Engineer: The target is a lipocalin-like domain-containing protein from Sphingomonadales. At this site, small nonpolar side chains lie among arginines, aspartates and a lysine. How does a helical minibinder of 74 residues cover the greasy parts without stranding a charge or polar group away from water?

The target reads: MTGLPPMLAPPAMSDAQALAALVGGWQLVLWTTFHSDGTKDHPFGTDAIGQIMYSADGHMSCHLMRTDRPLFGKPSVYQVSDEELGQSMRGYSGYFGRFSIDAAAGVITHHVDGAWYPDWIGSDQARRFAFSGDRLFLEAEIGTDLVRIEWRRVVTDDSRRLAKGLR

The starting binder reads: SPETEFLEILAVAAEEGDSREDFLRFALKQLKEVSKKLSDEEYEYYLSIIVAYALAQGFSEEEIESFYKEVQKQ

Computed backbone of the complex, before any changes:
């Protein structure tokens, strides 16, 4: 038995049900790496921010970042050094593309069309998924580690306004 | 918990529906059924999630209002 938490079980959903539940925007709650020795850490800290979005027509995008990246204090990027840019970019990750669902396997695959890390372009990023309340969990193994990212459904000002008006 | 009940609302609605309209109708119906267990703030929050879903699926505000009223009359 490893020190890793149990893997997410496939949800009792069809592909259509999973798509319906996924569509929309999600904000980052927590990004955790679990190690086989039972320890864990948070690559961008416990206060990282981010967004993942899924569209009904099969497109996705995601962004994750640290909240402690200093402002450059410069009027344009032309005045920022390569070192300052590099330091700032170590606290950011993002990509976009398409996605497909295999709900029987409990997997969403992100087909990366563009990414901040160029080596991800053209890759398929498989993620186990599960829903719990207003939360979406995505996870994958990286080497001997388990990476799990918790997302919360975004509620927009328009959505809140319309909901309030319906009552 | 209200969070667990909401996930089950989405799952049940997806199982029963043949279309995005059926999904929306069932989600609204299930929210109505659990509404007595919810504070006004909780109800509004879960309703806003259903509305966000509907807007993402391409429903207009007028269509969402019509489905909401339909479900409330049942």
């Amino acid at each position: 038995m490893t020190g890793l938490p149990p893997m997410l079980a496939p949800p009792a959903m069809s592909d259509a049900q999973a798509l319906a539940a996924l569509v929309g925007g999600w904000q980052l709650v927590l990004w955790t790496t679990f190690h086989s020795d039972g320890t864990k850490d948070h690559p961008f800290g416990t206060d990282a921010i981010g967004q993942i979005m899924y569209s009904a027509d099969g497109h996705m995008s995601c962004h994750l970042m640290r909240t402690d990246r200093p402002l450059f204090g410069k009027p344009s990027v032309y005045q920022v050094s390569d070192e300052e840019l590099g330091q700032s970019m170590r606290g950011y990750s993002g990509y976009f593309g398409r996605f497909s669902i295999d709900a029987a396997a409990g997997v969403i695959t992100h087909h990366v069309d563009g990414a901040w890390y160029p080596d991800w372009i053209g890759s398929d990023q498989a993620r186990r998924f599960a829903f719990s309340g207003d939360r979406l969990f995505l996870e994958a193994e990286i080497g001997t580690d388990l990476v799990r990212i918790e997302w919360r459904r975004v509620v927009t000002d328009d959505s809140r306004r319309l909901a309030k008006g319906l009552r | 918990s209200p969070e667990t009940e909401f996930l089950e609302i989405l799952a049940v609605a997806a199982e029963e529906g043949d279309s995005r309209e059926d999904f929306l109708r069932f989600a609204l119906k299930q929210l109505k059924e659990v509404s007595k267990k919810l504070s006004d703030e909780e109800y509004e929050y879960y309703l806003s999630i259903i509305v966000a879903y509907a807007l993402a699926q391409g429903f207009s505000e007028e269509e969402i209002e019509s489905f909401y009223k339909e479900v409330q009359k049942q």

Analyst: Every structure and outcome here is a computed prediction, with no measurement behind it. The binder's third helix lies along the target helix spanning Asp158 to Leu166, helped by its fourth. The binder's first helix and the loop after it reach toward the target's Gly133 and Gln17. Each mutant is compared with the baseline, the best design so far.

Engineer: What does p.Ala52Ser do, in the binder's third helix?

Analyst: The modelled interface is essentially unchanged. Serine, like alanine, only grazes the target's Val154 and Ser159, and its hydroxyl finds no evident partner there. Alanine stays.

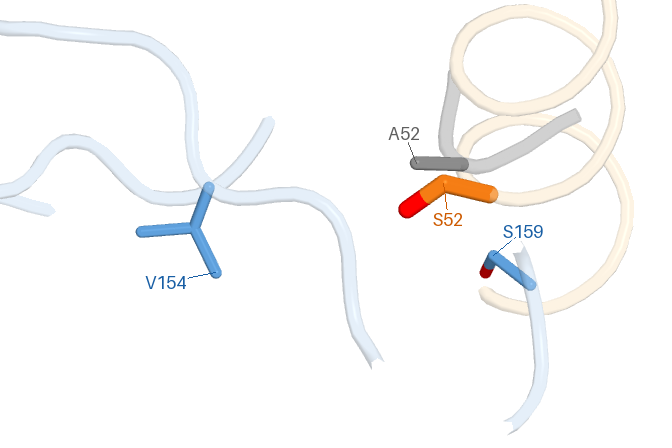
The p.Ala52Ser swap near target Val154 and Ser159, with the old side chain gray, the new one orange and target residues blue. Each close-up shows one of several predicted models, with close polar atoms joined by dashes; only those that persist from model to model count as bonds in the text.

Engineer: And p.Glu44Arg with p.Leu47Arg, on the same helix?

Analyst: This mutant is expected to be a far weaker binder, and is dropped. Glu44 rests against the target's Lys164, and Leu47 covers its Ala163 and Leu166. The mutant has no reliable placement. Adding positive charge beside a lysine and over a nonpolar patch is plausibly costly, but neither swap can be singled out.

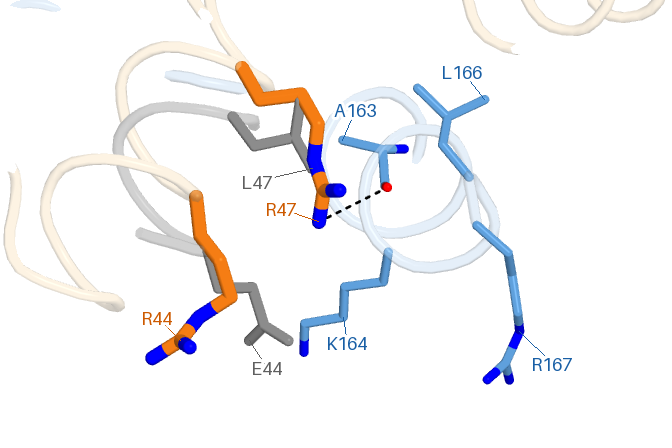
The p.Glu44Arg and p.Leu47Arg swaps with target Ala163, Lys164, Leu166 and Arg167.

Engineer: What about p.Ser48Gln?

Analyst: The modelled interface deteriorates, so serine remains. It sits against the target's Arg160, whereas the glutamine mutant cannot be positioned with confidence. I infer that the longer side chain lacks room between the helices.

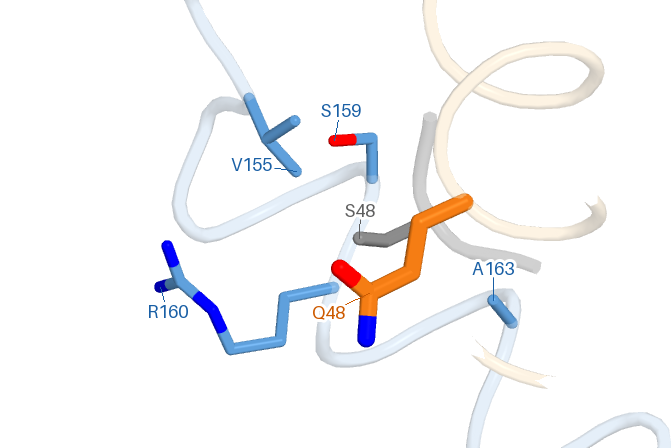
The p.Ser48Gln swap with target Val155, Ser159, Arg160 and Ala163.

Engineer: How does p.Val51Thr fare alongside p.Ala52Leu?

Analyst: A weaker binder is expected, and neither swap is kept. Val51 nestles among the target's Ser159, Leu162 and Ala163, while Ala52 skims the surface. The new arrangement is uncertain. Threonine may bring a hydroxyl into a greasy spot, or leucine may crowd the target.

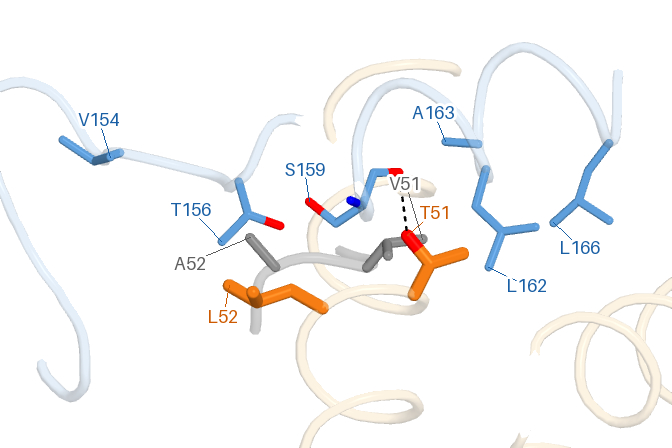
The p.Val51Thr and p.Ala52Leu swaps with target Val154, Ser159, Leu162 and Ala163.

Engineer: Suppose the third helix takes p.Tyr43Glu and p.Ser48His.

Analyst: The modelled interface deteriorates, and the baseline stands. Tyr43 leans on the target's Arg167 and Ser48 on its Arg160, but no trustworthy arrangement emerges for their replacements. Histidine could be too bulky, as glutamine seems to be, though losing the tyrosine ring might also matter.

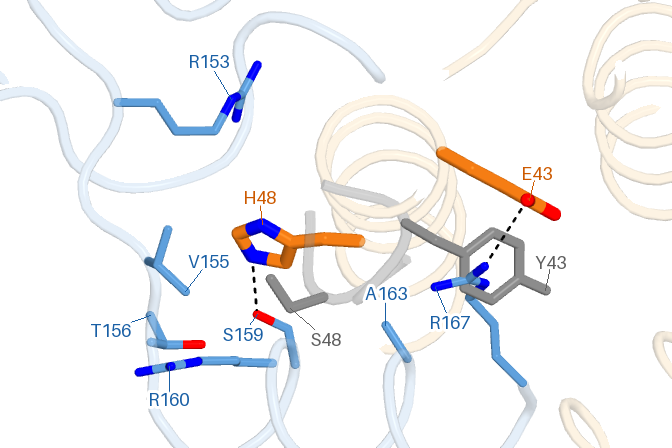
The p.Tyr43Glu and p.Ser48His swaps with target Ser159, Arg160, Ala163 and Arg167.

Engineer: What happens with p.Glu44Leu?

Analyst: Predicted binding stays about level. Leucine preserves glutamate's contact with the target's Lys164 and adds Ala163, but the binder's Tyr45 loses its hydrogen bond to target Asp134. Gain and loss may cancel, and Glu44 is retained.

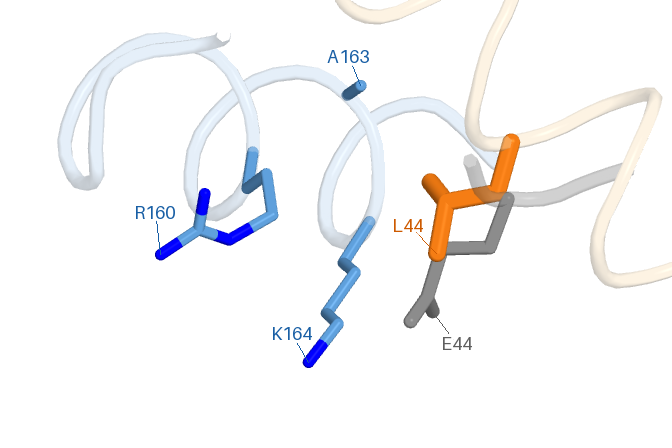
The p.Glu44Leu swap with target Arg160, Ala163 and Lys164.

Engineer: In the binder's first helix, what of p.Leu10Ala?

Analyst: The modelled interface holds steady. Leucine only brushes the target's Arg153, and alanine makes no lasting contact, so there seems little to lose. The swap is not adopted.

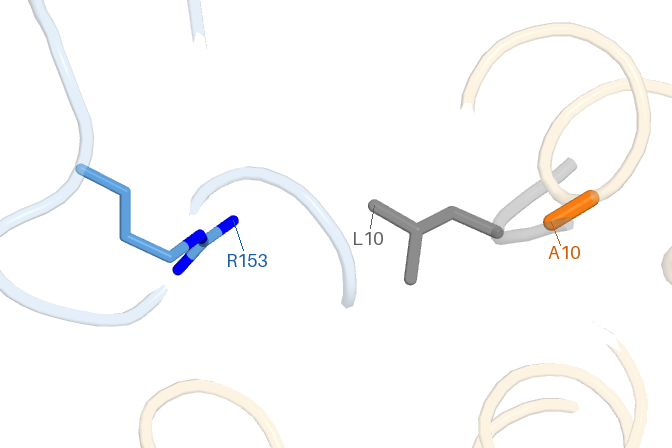
The p.Leu10Ala swap near target Arg153.

Engineer: And p.Leu10Met?

Analyst: No stronger or weaker binder is expected. Flexible methionine trades leucine's faint contact with target Arg153 for an equally faint one with Ala20. The position looks tolerant, and leucine stays.

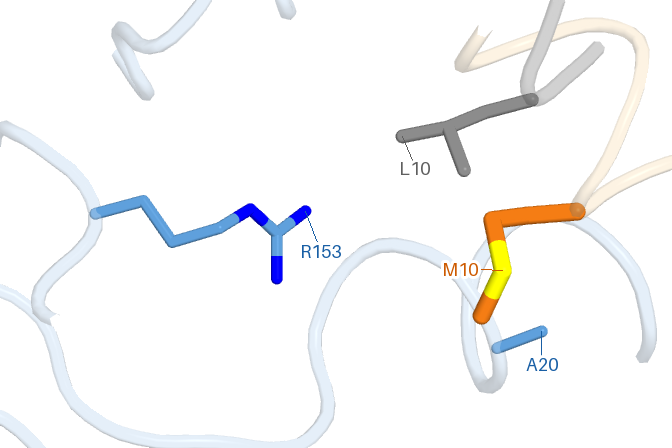
The p.Leu10Met swap with target Ala20 and Arg153.

Engineer: Back in the third helix, what does p.Leu55Phe bring?

Analyst: It leaves the modelled interface about as good as before. Leucine hardly reaches the target's Ser159, while the ring spreads over Asp158, Ser159 and Leu162. However, the binder's Val51 loses touch with target Ala163, perhaps offsetting the extra coverage. Leu55 remains.

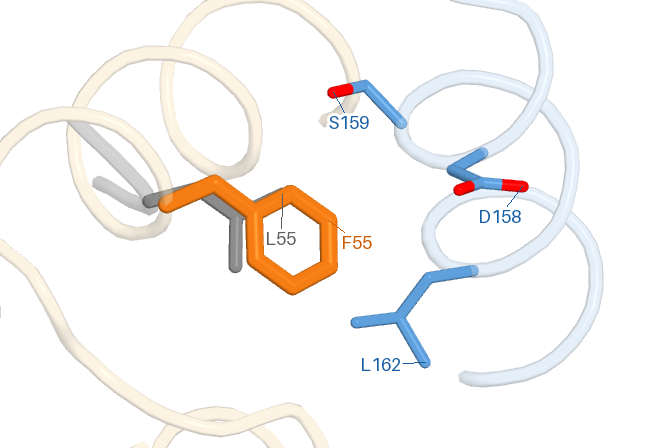
The p.Leu55Phe swap with target Asp158, Ser159 and Leu162.

Engineer: How about p.Gln57Asn, further along that helix?

Analyst: The modelled interface improves, making this the new baseline. Glutamine just skims the target's Val23. Asparagine, one methylene shorter, settles against target Ala20 and hydrogen bonds to its backbone, so the amide is probably better placed. Elsewhere, binder Leu10 meets target Gly133, binder Ile49 meets Asp134, and binder Gly17 gains a backbone hydrogen bond to Gln17.

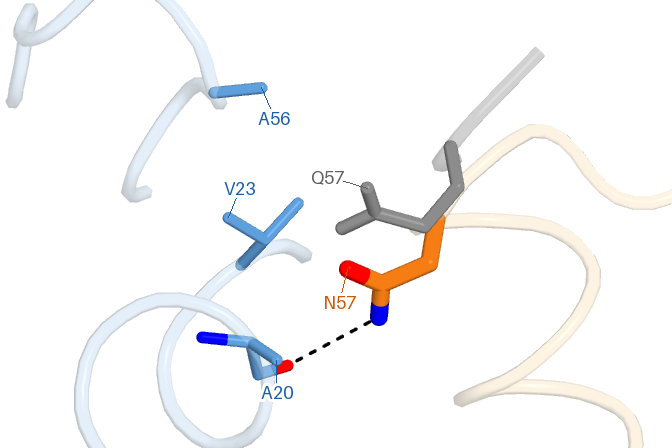
The p.Gln57Asn swap with target Ala20 and Val23.

Engineer: What follows from p.Glu61Ala, in the binder's fourth helix?

Analyst: Predicted binding scarcely moves. Glutamate forms a salt bridge with the target's Arg161 and lies against Leu162, and alanine keeps only the latter contact. The bridge appears dispensable, perhaps because water competes for both charges. The baseline keeps Glu61.

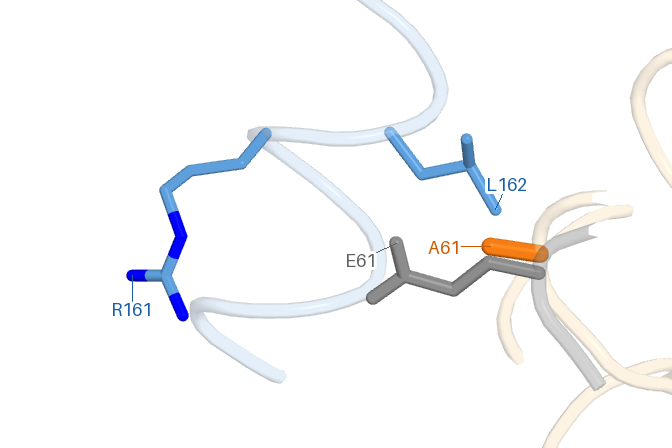
The p.Glu61Ala swap with target Arg161 and Leu162.

Engineer: And p.Asp18Tyr, in the loop after the binder's first helix?

Analyst: That is expected to give a weaker binder, so it is set aside. Aspartate lightly touches the target's Ser14, Ala16 and Gln17. Tyrosine grazes only Gln17, and the binder's Tyr53 slips off target Ala20. The ring may disturb how the loop sits, though such faint contacts explain little.

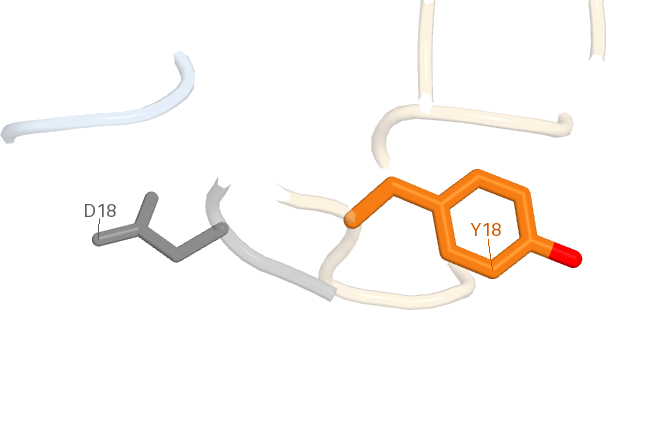
The p.Asp18Tyr swap, with the old binder laid onto the new pose and no target residue near enough to draw.

Engineer: What comes of combining p.Ser48Tyr and p.Tyr53Met?

Analyst: The modelled interface deteriorates, and both are discarded. Tyr48 adds the target's Ala163 to serine's contact with Arg160. Met53 keeps target Ala21 but exchanges Ala20 for Arg153. Binder Ala13 and Phe23 gain contact with target Gln17, yet binder Leu7 and Leu10 leave Gly133, and binder Ile49 leaves Val155. Bulk at 48 may shift the whole binder, although methionine could share the blame.

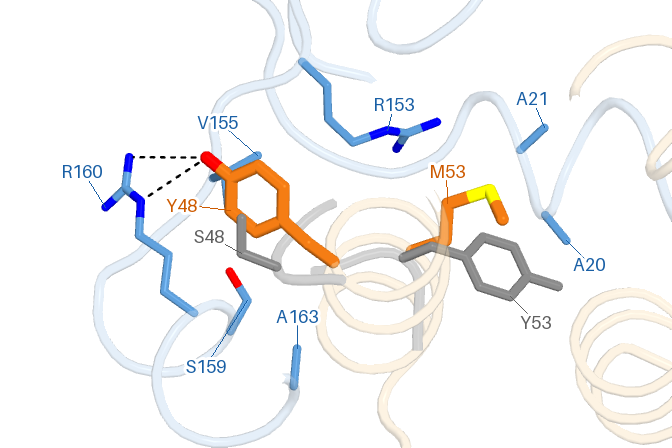
The p.Ser48Tyr and p.Tyr53Met swaps with target Ala20, Ala21, Arg153, Arg160 and Ala163.

Engineer: And p.Ser48Ala together with p.Val51Ile?

Analyst: This mutant is expected to be a stronger binder, and becomes the baseline. Where serine presses on the target's Arg160, alanine lightly touches Val155, Ser159, Arg160 and Ala163. Isoleucine occupies valine's place among target Ser159, Leu162 and Ala163, and binder Tyr45 gains contact with Val155. Shedding a hydroxyl may ease the approach while an extra carbon fills space, but the credit belongs to the pair.

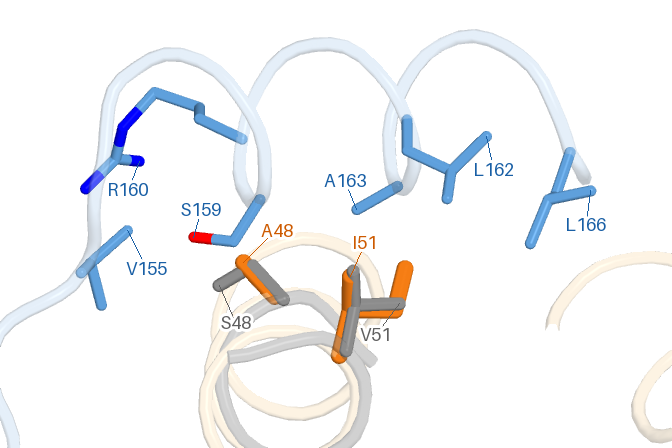
The p.Ser48Ala and p.Val51Ile swaps with target Val155, Ser159, Arg160, Leu162 and Ala163.

Engineer: What does p.Tyr53Asn do?

Analyst: With it the modelled interface improves, and the swap is carried forward. Tyrosine lies across the target's Ala20, Ala21 and Arg153. Asparagine keeps Arg153 and hydrogen bonds to the backbone at Ala20 and Val23, suggesting that polar pairing suits this spot better than a covering ring. Binder Asp18 also gains a hydrogen bond to target Ser14, and binder Phe23 reaches Ala20, though binder Leu55 parts from Asp158.

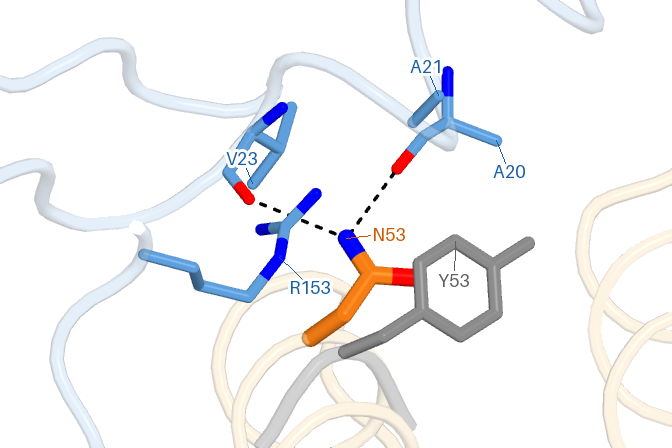
The p.Tyr53Asn swap with target Ala20, Ala21, Val23 and Arg153.

Engineer: How does p.Glu61Lys turn out?

Analyst: Expect a weaker binder, so glutamate stays. Glu61 pairs with the target's Arg161 but lies close to the like-charged Asp158. Lysine bridges to Asp158 instead and still touches Leu162, while binder Glu44 loses target Ala163. Since alanine is tolerated in an earlier baseline, losing the old bridge is an unlikely explanation by itself. A positive charge near Arg161 may be the trouble.

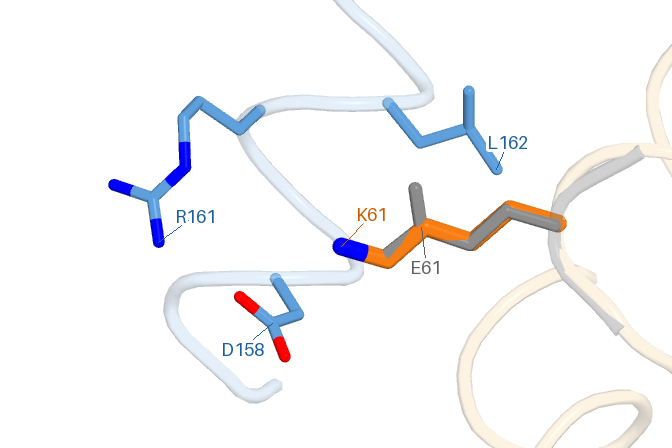
The p.Glu61Lys swap with target Asp158, Arg161 and Leu162.

Engineer: And p.Phe23Leu, in the binder's second helix?

Analyst: The modelled interface is much the same. Both side chains cover the target's Ala20 and Ala21, so aromaticity seems unnecessary. Binder Leu55 regains target Asp158 as binder Ala48 loses Arg160. Phenylalanine is kept.

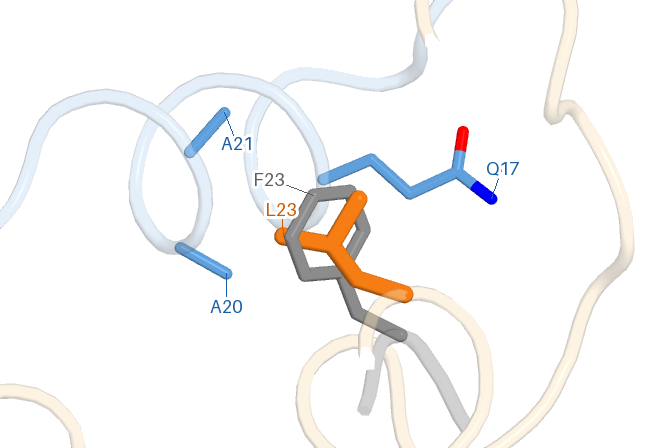
The p.Phe23Leu swap with target Gln17, Ala20 and Ala21.

Engineer: Which design comes out best overall?

Analyst: The one carrying p.Ser48Ala, p.Val51Ile, p.Tyr53Asn and p.Gln57Asn. It is expected to be a far stronger binder than the start, and its interface is predicted with confidence.

Its sequence is: SPETEFLEILAVAAEEGDSREDFLRFALKQLKEVSKKLSDEEYEYYLAIIIANALANGFSEEEIESFYKEVQKQ

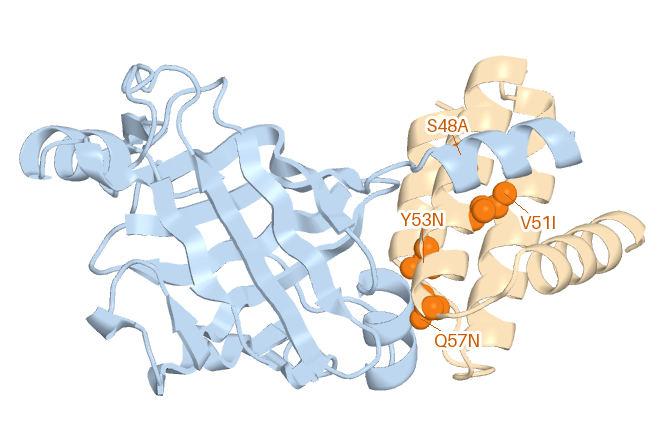
The whole final complex, with the target pale blue, the binder pale orange and side chains that differ from the start as orange spheres.

Engineer: So what does this target want from a binder?

Analyst: The predictions favor a close nonpolar fit along the target's Ser159 to Leu166, supplied by binder Leu47, Ile51 and a small Ala48, with Ile64 and Tyr68 alongside. They also favor short amides, binder Asn53 and Asn57, that hydrogen bond to the target backbone around Ala20 and Val23. Around these, binder Tyr45 and Ile49 meet target Asp134 and Val155, while binder Asp40 and Tyr43 engage Arg167. Binder positions 10, 23, 44, 52 and 55 tolerate the single swaps tried, without predicted gain.

On the binder, the predictions argue against bulk at 48, tyrosine at 18, lysine at 61, threonine at 51 combined with leucine at 52, and above all arginines at both 44 and 47.